The surface this nanobody covers on gamma-interferon-inducible lysosomal thiol reductase, from Araneoidea spiders, is mostly helical, with a mix of nonpolar, polar and charged side chains. Every structure and binding outcome described here comes from computation, and none from experiment.

Target sequence: MEFQQSNANRPEESIMSHYFEIYRRQPSVRANCWEKTTNIGAEDQVQLGVYYESLCPDSNDFFHLHLAPTYEKLTSYLSVELIPYGNAYYRGQHDNYSFNCQHGAEECYGNMVQTCYIELVNNTESQIKFVNCAFDVRYQRKVMEKCIEDLDLRRQVKKCVTSPMGMNLEYQMAKKTDALNPSHTFIPWITVNGKGSNEINNRATENLMSVVCDELKDPKPEECRRNKWNIWKTFRNNYL

Starting nanobody: EVQLVESGGGLVQAGGSLRLSCVASGITSSNDYLAWYRQPPGNERDWVATIIANFLFYADSVKGRFTVSRDNAKNTLYLQMNSLEPEDTATYYCWDDDDEIWGQGTLVTVSS

In silico complex, binder last:
């Protein structure tokens, strides 16, 4: 069989073309030039840090109502890091950590399952879908069975959770959470481009899409425009 | 090849205690995910308790009365059952998730 494939470094070359439209927000006068966007690199993305815990109702709402929909619409403009730990604390040392979680031992288990999945599956869409599934499962002991269909992956996550690997990975989540500056005062805690505050967190948990769009460089993607049709559609569904 | 053998069942009066054992033979499994189930007479098999690594899970009906534990040196899963009630009467089975096998069961009868 012959090869038709290009070289090994061709993988994600994509060219996006964007034409500026008149922006409604006008704090600075921007010329009427149209710019063509060729690629969205990591440095042009909005960096989201999501600090949460596996049995928190507010974290559940954030993932379902804000993070997943925003990621779906702005996939190429987002870099998302998921940090399950929350208001937990730990004791011990390498290979021998124990955790205490705000919602009990079941939350500690849920946090570790999600940490293992996040480390084994390097795909943000898959990670968000898995966490949403885990929030929908009543008993955390069932999460792997209900939320991981691929049996080889399920086995790998189970081995991670049941070995020192899982506790060492969760310790890294603890370190990331404890290194927050300022410290979180609420869970979920959202950082935007490395910055967190009560103001950022209130805005992000109310309307993440708006927060992300405000941080993106001009020209902004079409998904960031106010769309009266989408506003009326949402109003009609909720009102009529 | 791999077998689970439960023991420690028997007749006990209400309020009494029993300790069940589940010994794995012919096994090279990790024993990291083990569970107890029970089947009351004429009923379906119900979940009782699970141990996953160092995490312990209990059905609401047994919390505070039953304790699951493991001795890796003996390849043995335990179920300590205290404050037994007539409703605890069942055949008790162990489950090994890694090997996907059931034990043969041990009968527990709790008399009033």
């Amino acid at each position: 069989m012959e090869f038709q494939q290009s070289n090994a470094n061709r993988p994600e070359e994509s060219i996006m073309s964007h034409y500026f439209e008149i922006y409604r927000r006008q704090p600075s006068v921007r010329a009427n030039c149209w710019e063509k966007t060729t690629n969205i690199g990591a440095e042009d993305q909005v960096q989201l840090g999501v600090y949460y815990e596996s049995l928190c109702p507010d974290s559940n709402d954030f993932f379902h109502l804000h993070l997943a929909p925003t990621y779906e619409k702005l996939t190429s403009y987002l870099s998302v890091e998921l940090i399950p730990y929350g208001n937990a604390y730990y004791r011990g040392q390498h290979d021998n950590y124990s955790f205490n979680c705000q919602h009990g031992a079941e939350e500690c288990y849920g946090n570790m399952v999600q940490t293992c999945y996040i480390e084994l599956v390097n795909n943000t869409e898959s990670q968000i879908k898995f966490v949403n599934c885990a929030f929908d499962v009543r008993y955390q002991r069932k999460v792997m069975e209900k939320c991981i269909e691929d049996l080889d992956l399920r086995r790998q996550v189970k081995k991670c959770v049941t070995s020192p690997m899982g506790m060492n990975l969760e310790y890294q989540m603890a370190k990331k959470t404890d290194a927050l500056n300022p410290s979180h005062t609420f869970i979920p805690w959202i950082t935007v481009n490395g910055k967190g505050s009560n103001e950022i967190n209130n805005r992000a948990t109310e309307n993440l899409m708006s927060v992300v769009c405000d941080e993106l460089k001009d020209p902004k993607p079409e998904e960031c425009r106010r769309n009266k049709w989408n506003i009326w559609k949402t109003f009609r569904n909720n009102y009529l | 090849e791999v077998q689970l053998v439960e023991s420690g069942g028997g007749l006990v009066q209400a309020g009494g205690s029993l300790r069940l054992s589940c010994v794995a033979s012919g096994i090279t499994s990790s024993n990291d995910y083990l569970a107890w189930y029970r089947q009351p007479p004429g009923n379906e098999r119900d979940w009782v308790a699970t141990i996953i690594a160092n995490f312990l899970f209990y059905a609401d009906s047994v919390k505070g009365r039953f304790t699951v534990s493991r001795d890796n040196a003996k390849n043995t899963l335990y179920l300590q059952m205290n404050s037994l009630e007539p409703e605890d009467t069942a055949t008790y089975y162990c489950w090994d998730d890694d090997d996907e096998i059931w034990g043969q069961g041990t009968l527990v009868t709790v008399s009033s």

Residues are numbered sequentially along each chain, without an antibody numbering scheme. In the binder's CDR2 loop, Ile52, Phe55 and Phe57 gather around target Tyr109. Binder Asp32 and Ala53 rest against target Thr162, while binder Tyr33, Asp97 and Asp98 meet target Lys158. Each candidate makes one replacement in the reference, meaning the best design so far, which at first is the starting nanobody.

What does F55S, a swap of phenylalanine for serine in CDR2, do?

Prediction: The modelled interaction gets much weaker. Binder Phe55 lies against Cys108, Tyr109 and Met112, a largely nonpolar patch on a target helix. Small, polar serine probably cannot cover that patch, though the candidate's placement is too uncertain to show its contacts.

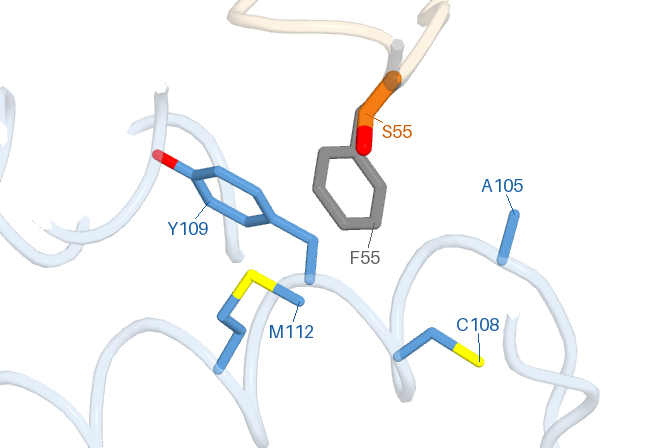
F55S laid onto the reference pose, with the old side chain in gray, the new one in orange, and target Ala105, Cys108, Tyr109 and Met112 in blue. Each close-up shows one of several predicted models, with close polar atoms joined by dashes; a bond that most other predictions lack is treated as absent in the text.

How does histidine fare at the same position, in F55H?

Prediction: This is a large predicted loss. Histidine still touches target Tyr109 but gives up Cys108 and Met112. A ring alone seems insufficient, perhaps because this one is smaller and more polar than phenylalanine's.

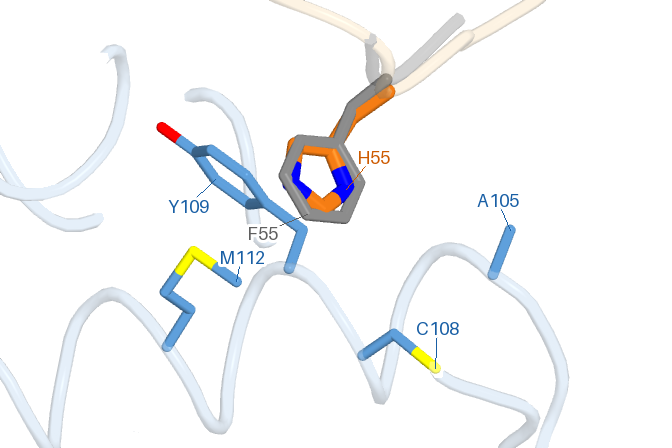
F55H beside target Cys108, Tyr109 and Met112.

What happens with I52L, which trades a CDR2 isoleucine for its isomer?

Prediction: Predicted binding is greatly reduced. Leucine leans on target Tyr109 as isoleucine does, but the binder shifts position. Moving the side chain's branch point may disturb the fit, although the contacts do not explain so large a loss.

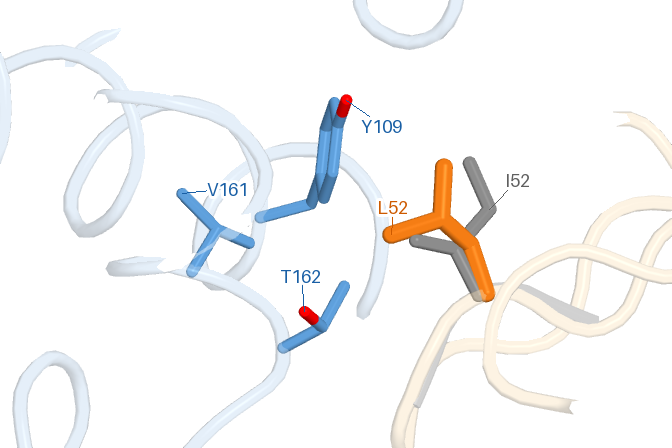
I52L near target Tyr109, Val161 and Thr162, with the old binder laid onto the new pose.

What comes of Y33G, which removes a side chain from CDR1?

Prediction: The replacement is expected to hurt. Binder Tyr33 rests against target Lys158, which glycine only grazes. The lysine's long hydrocarbon stem probably benefits from a neighbor to lie against, and glycine may also loosen the loop.

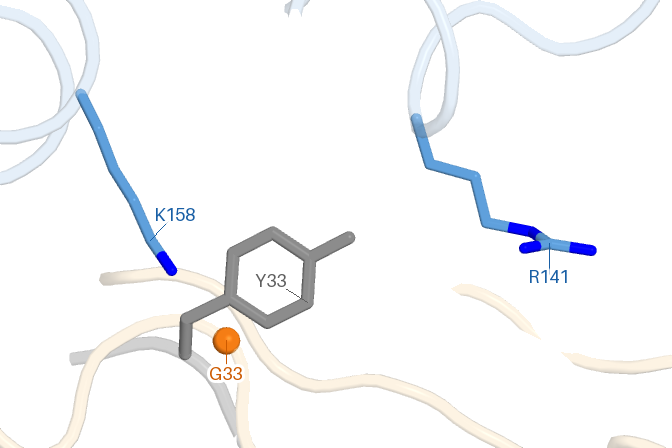
Y33G with target Arg141 and Lys158.

How does the interface respond to D97T in CDR3?

Prediction: The modelled interaction weakens sharply. Binder Asp97 forms a salt bridge with target Lys158, whereas neutral threonine finds no lasting partner. The binder moves, its Tyr33 gaining a hydrogen bond to the backbone of target Arg141 and its Asp98 settling against Lys158. Those additions apparently fail to repay the lost charge pair.

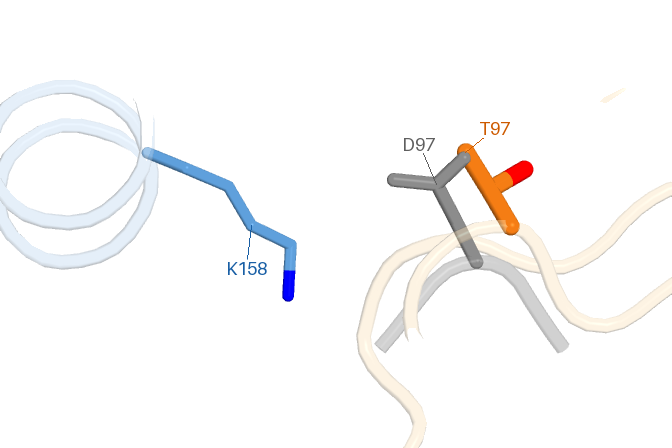
D97T next to target Lys158.

What about I52M, which puts a longer, unbranched side chain in CDR2?

Prediction: A large predicted loss follows. Methionine keeps isoleucine's contact with target Tyr109 and also reaches Lys158 and Thr162, as the pose shifts. Touching more of the target is therefore no guarantee of improvement. Taken with leucine, this suggests that the position prefers isoleucine's shape, branched close to the backbone.

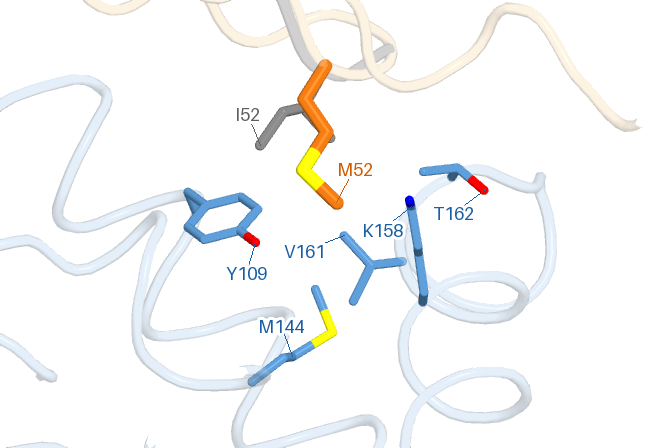
I52M among target Tyr109, Met144, Lys158, Val161 and Thr162, with the old binder laid onto the new pose.

Where does F55I, an aliphatic side chain in place of an aromatic one, leave the design?

Prediction: It is expected to hurt badly. No reliable pose emerges to compare with phenylalanine's hold on target Cys108, Tyr109 and Met112. Since serine, histidine and isoleucine all fall far short, the patch seems to favor a side chain that is at once large, flat and nonpolar.

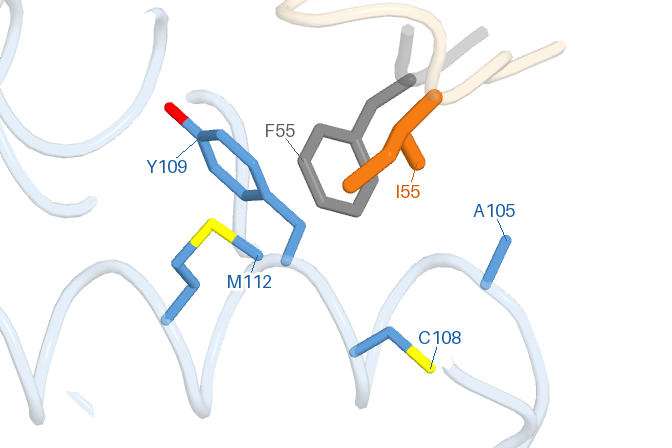
F55I alongside target Cys108, Tyr109 and Met112.

What is the effect of Y33E, which brings glutamate into CDR1?

Prediction: Predicted binding is improved, and this candidate becomes the reference. Like tyrosine, glutamate lies against target Lys158, but it adds a salt bridge to it. The pose adjusts, and binder Asp32 gains a hydrogen bond to target Thr162. Glutamate plausibly works because it keeps the packing that glycine loses while complementing the lysine's positive charge.

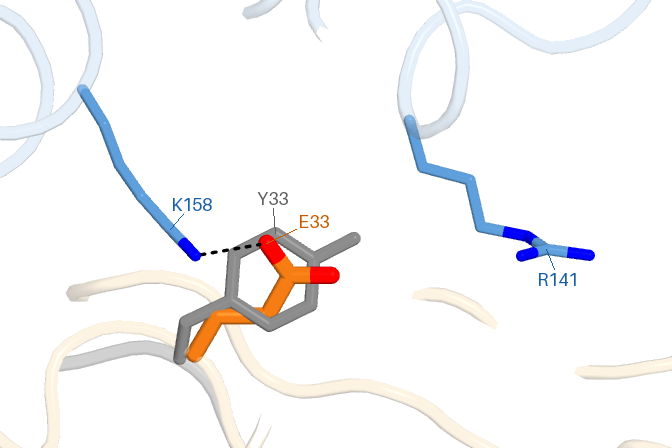
Y33E with target Arg141 and Lys158.

With Glu33 in the binder, what does F57L in CDR2 do?

Prediction: The modelled interaction gets stronger, so the reference now carries both Y33E and F57L. In the previous reference, binder Phe57 touches target Tyr109 and Arg141. Leucine keeps both and also meets Glu106.

As the binder resettles, its Trp47 comes against target Tyr139, its Ile52 reaches target Thr162, and its Asp60 forms a salt bridge with target Arg138. The smaller side chain may let the nanobody's framework approach the target loop holding Arg138 and Tyr139, so part of the benefit could arise away from the replacement itself.

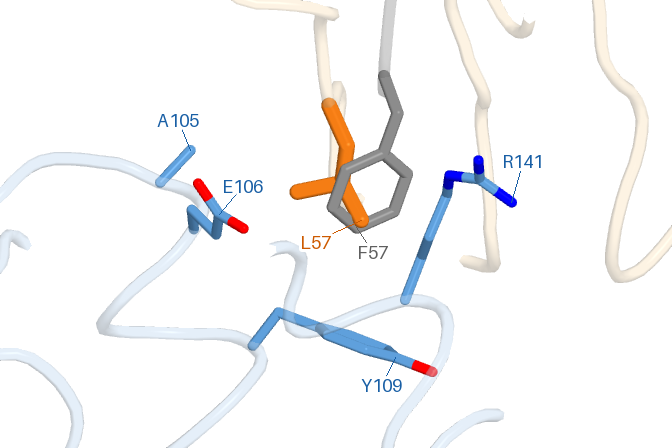
F57L near target Glu106, Tyr109 and Arg141.

And if that side chain is shortened to valine, in L57V?

Prediction: Predicted binding drops steeply. Valine retains target Glu106 but loses Tyr109 and Arg141. The pose changes, and binder Asp60 loses both its packing and its backbone hydrogen bond with target Tyr139. Leucine appears to offer a useful middle size, less bulky than phenylalanine but with more reach than valine.

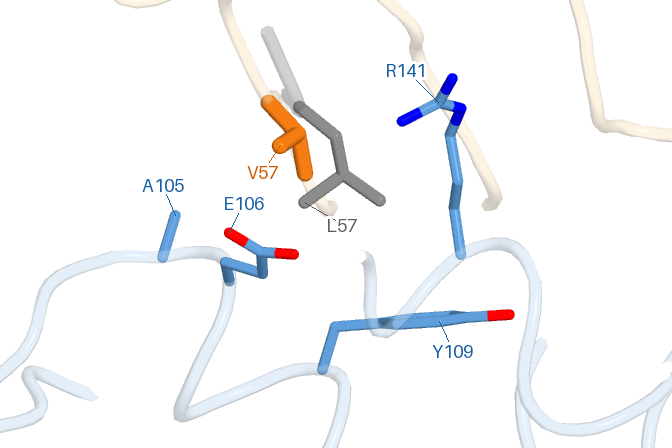
L57V near target Glu106, Tyr109 and Arg141.

What follows from S30A, which removes a hydroxyl group in CDR1?

Prediction: Predicted binding is essentially unchanged, and the reference keeps its serine. Neither side chain makes a persistent contact with the target, which probably explains the indifference.

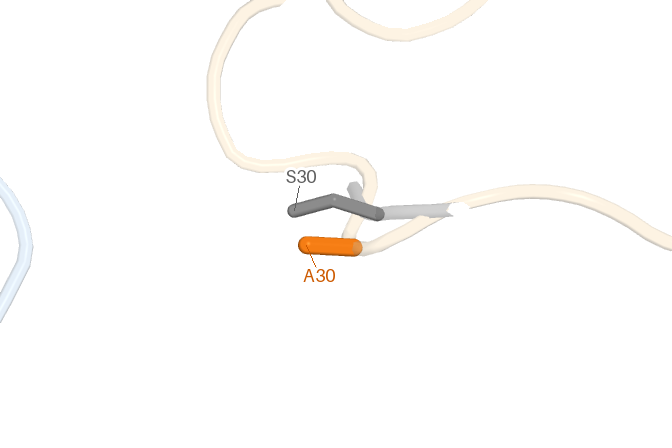
S30A, with no target residue close enough to be drawn.

How does N54P, a proline in CDR2, play out?

Prediction: The result is a predicted loss. Proline sits against target Met167, which asparagine only brushes, but binder Ile52 and Ala53 both lose touch with target Thr162. Proline restricts the backbone and may reshape the loop, gaining a contact at its neighbors' expense.

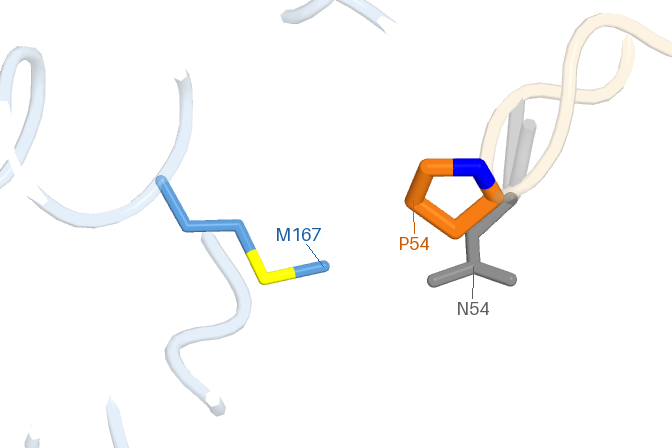
N54P beside target Met167, with the old binder laid onto the new pose.

What does T50Y, a tyrosine for a CDR2 threonine, bring?

Prediction: The modelled interaction becomes far weaker. Tyrosine presses against target Arg141, which threonine scarcely reaches. Meanwhile binder Leu57 loses Arg141 and picks up target Ala105, and binder Asp60 loses its backbone hydrogen bond with target Tyr139. The bulky ring seems to displace interactions worth more than its own.

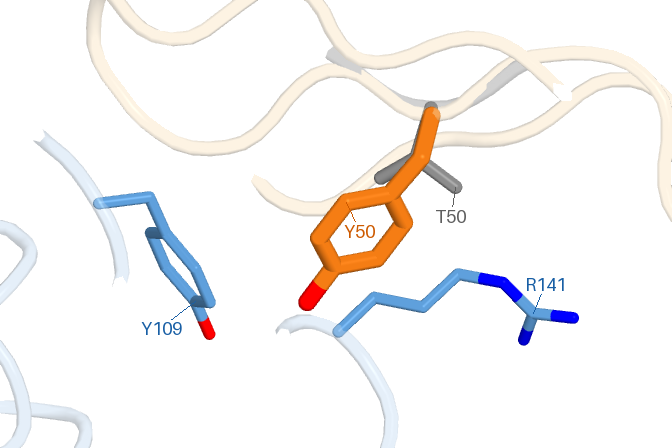
T50Y with target Tyr109 and Arg141.

What happens when D99N removes a negative charge from CDR3?

Prediction: The modelled interaction stays about level, so the replacement is not carried forward. Neither aspartate nor asparagine steadily engages the target here. The contrast with binder Asp97 suggests that an acidic residue in this loop matters chiefly when it has a partner.

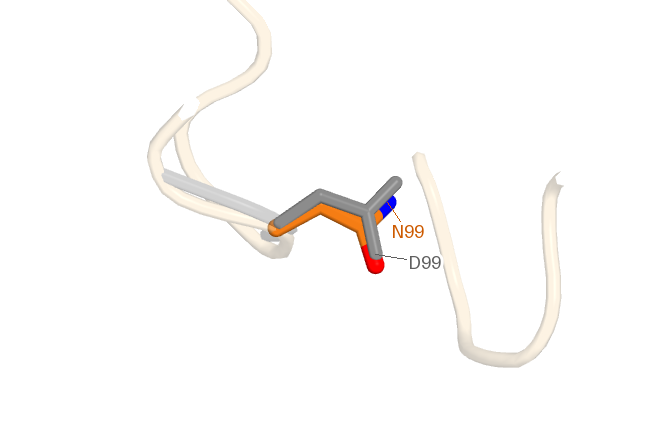
D99N, with no target residue near enough to appear.

The best design overall combines Y33E and F57L, and its predicted binding is much stronger than that of the starting nanobody.

Final sequence: EVQLVESGGGLVQAGGSLRLSCVASGITSSNDELAWYRQPPGNERDWVATIIANFLLYADSVKGRFTVSRDNAKNTLYLQMNSLEPEDTATYYCWDDDDEIWGQGTLVTVSS

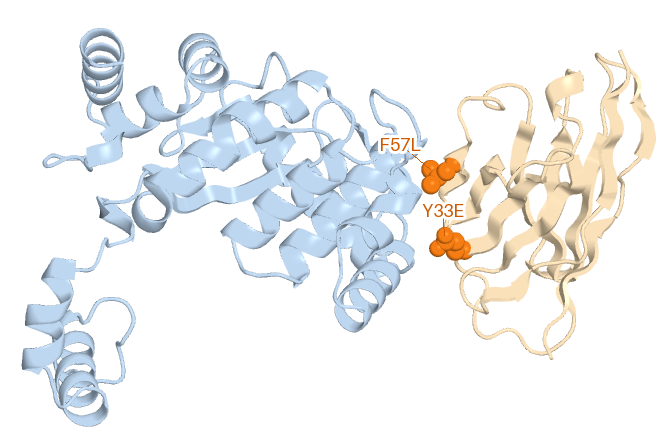
The whole final complex, with the target in pale blue, the binder in pale orange, and the side chains changed by Y33E and F57L as orange spheres.

In this confidently modelled interface, the predictions favor closely fitted nonpolar side chains around target Tyr109. That means phenylalanine at binder position 55 to span Cys108, Tyr109 and Met112, isoleucine at 52, and leucine at 57 to reach Glu106, Tyr109 and Arg141. Around target Lys158 they favor negative charge, supplied by binder Glu33, Asp97 and Asp98, although Asp98 is never varied.

Other modelled contacts look worth preserving, though no replacement tests them directly. Binder Asp32 and Ala53 cover target Thr162. In the binder's framework, Trp47 lies against target Tyr139 and Arg141, Asp60 engages target Arg138 and Tyr139, and Lys63 forms a salt bridge with target Glu106.

The predictions argue against smaller or more polar side chains at binder position 55, leucine or methionine at 52, valine at 57, glycine at 33, and losing the charge at 97. They also disfavor proline at 54 and tyrosine at 50, where a new contact comes at the cost of existing ones. Positions 30 and 99 tolerate the mild replacements tried, with no predicted gain.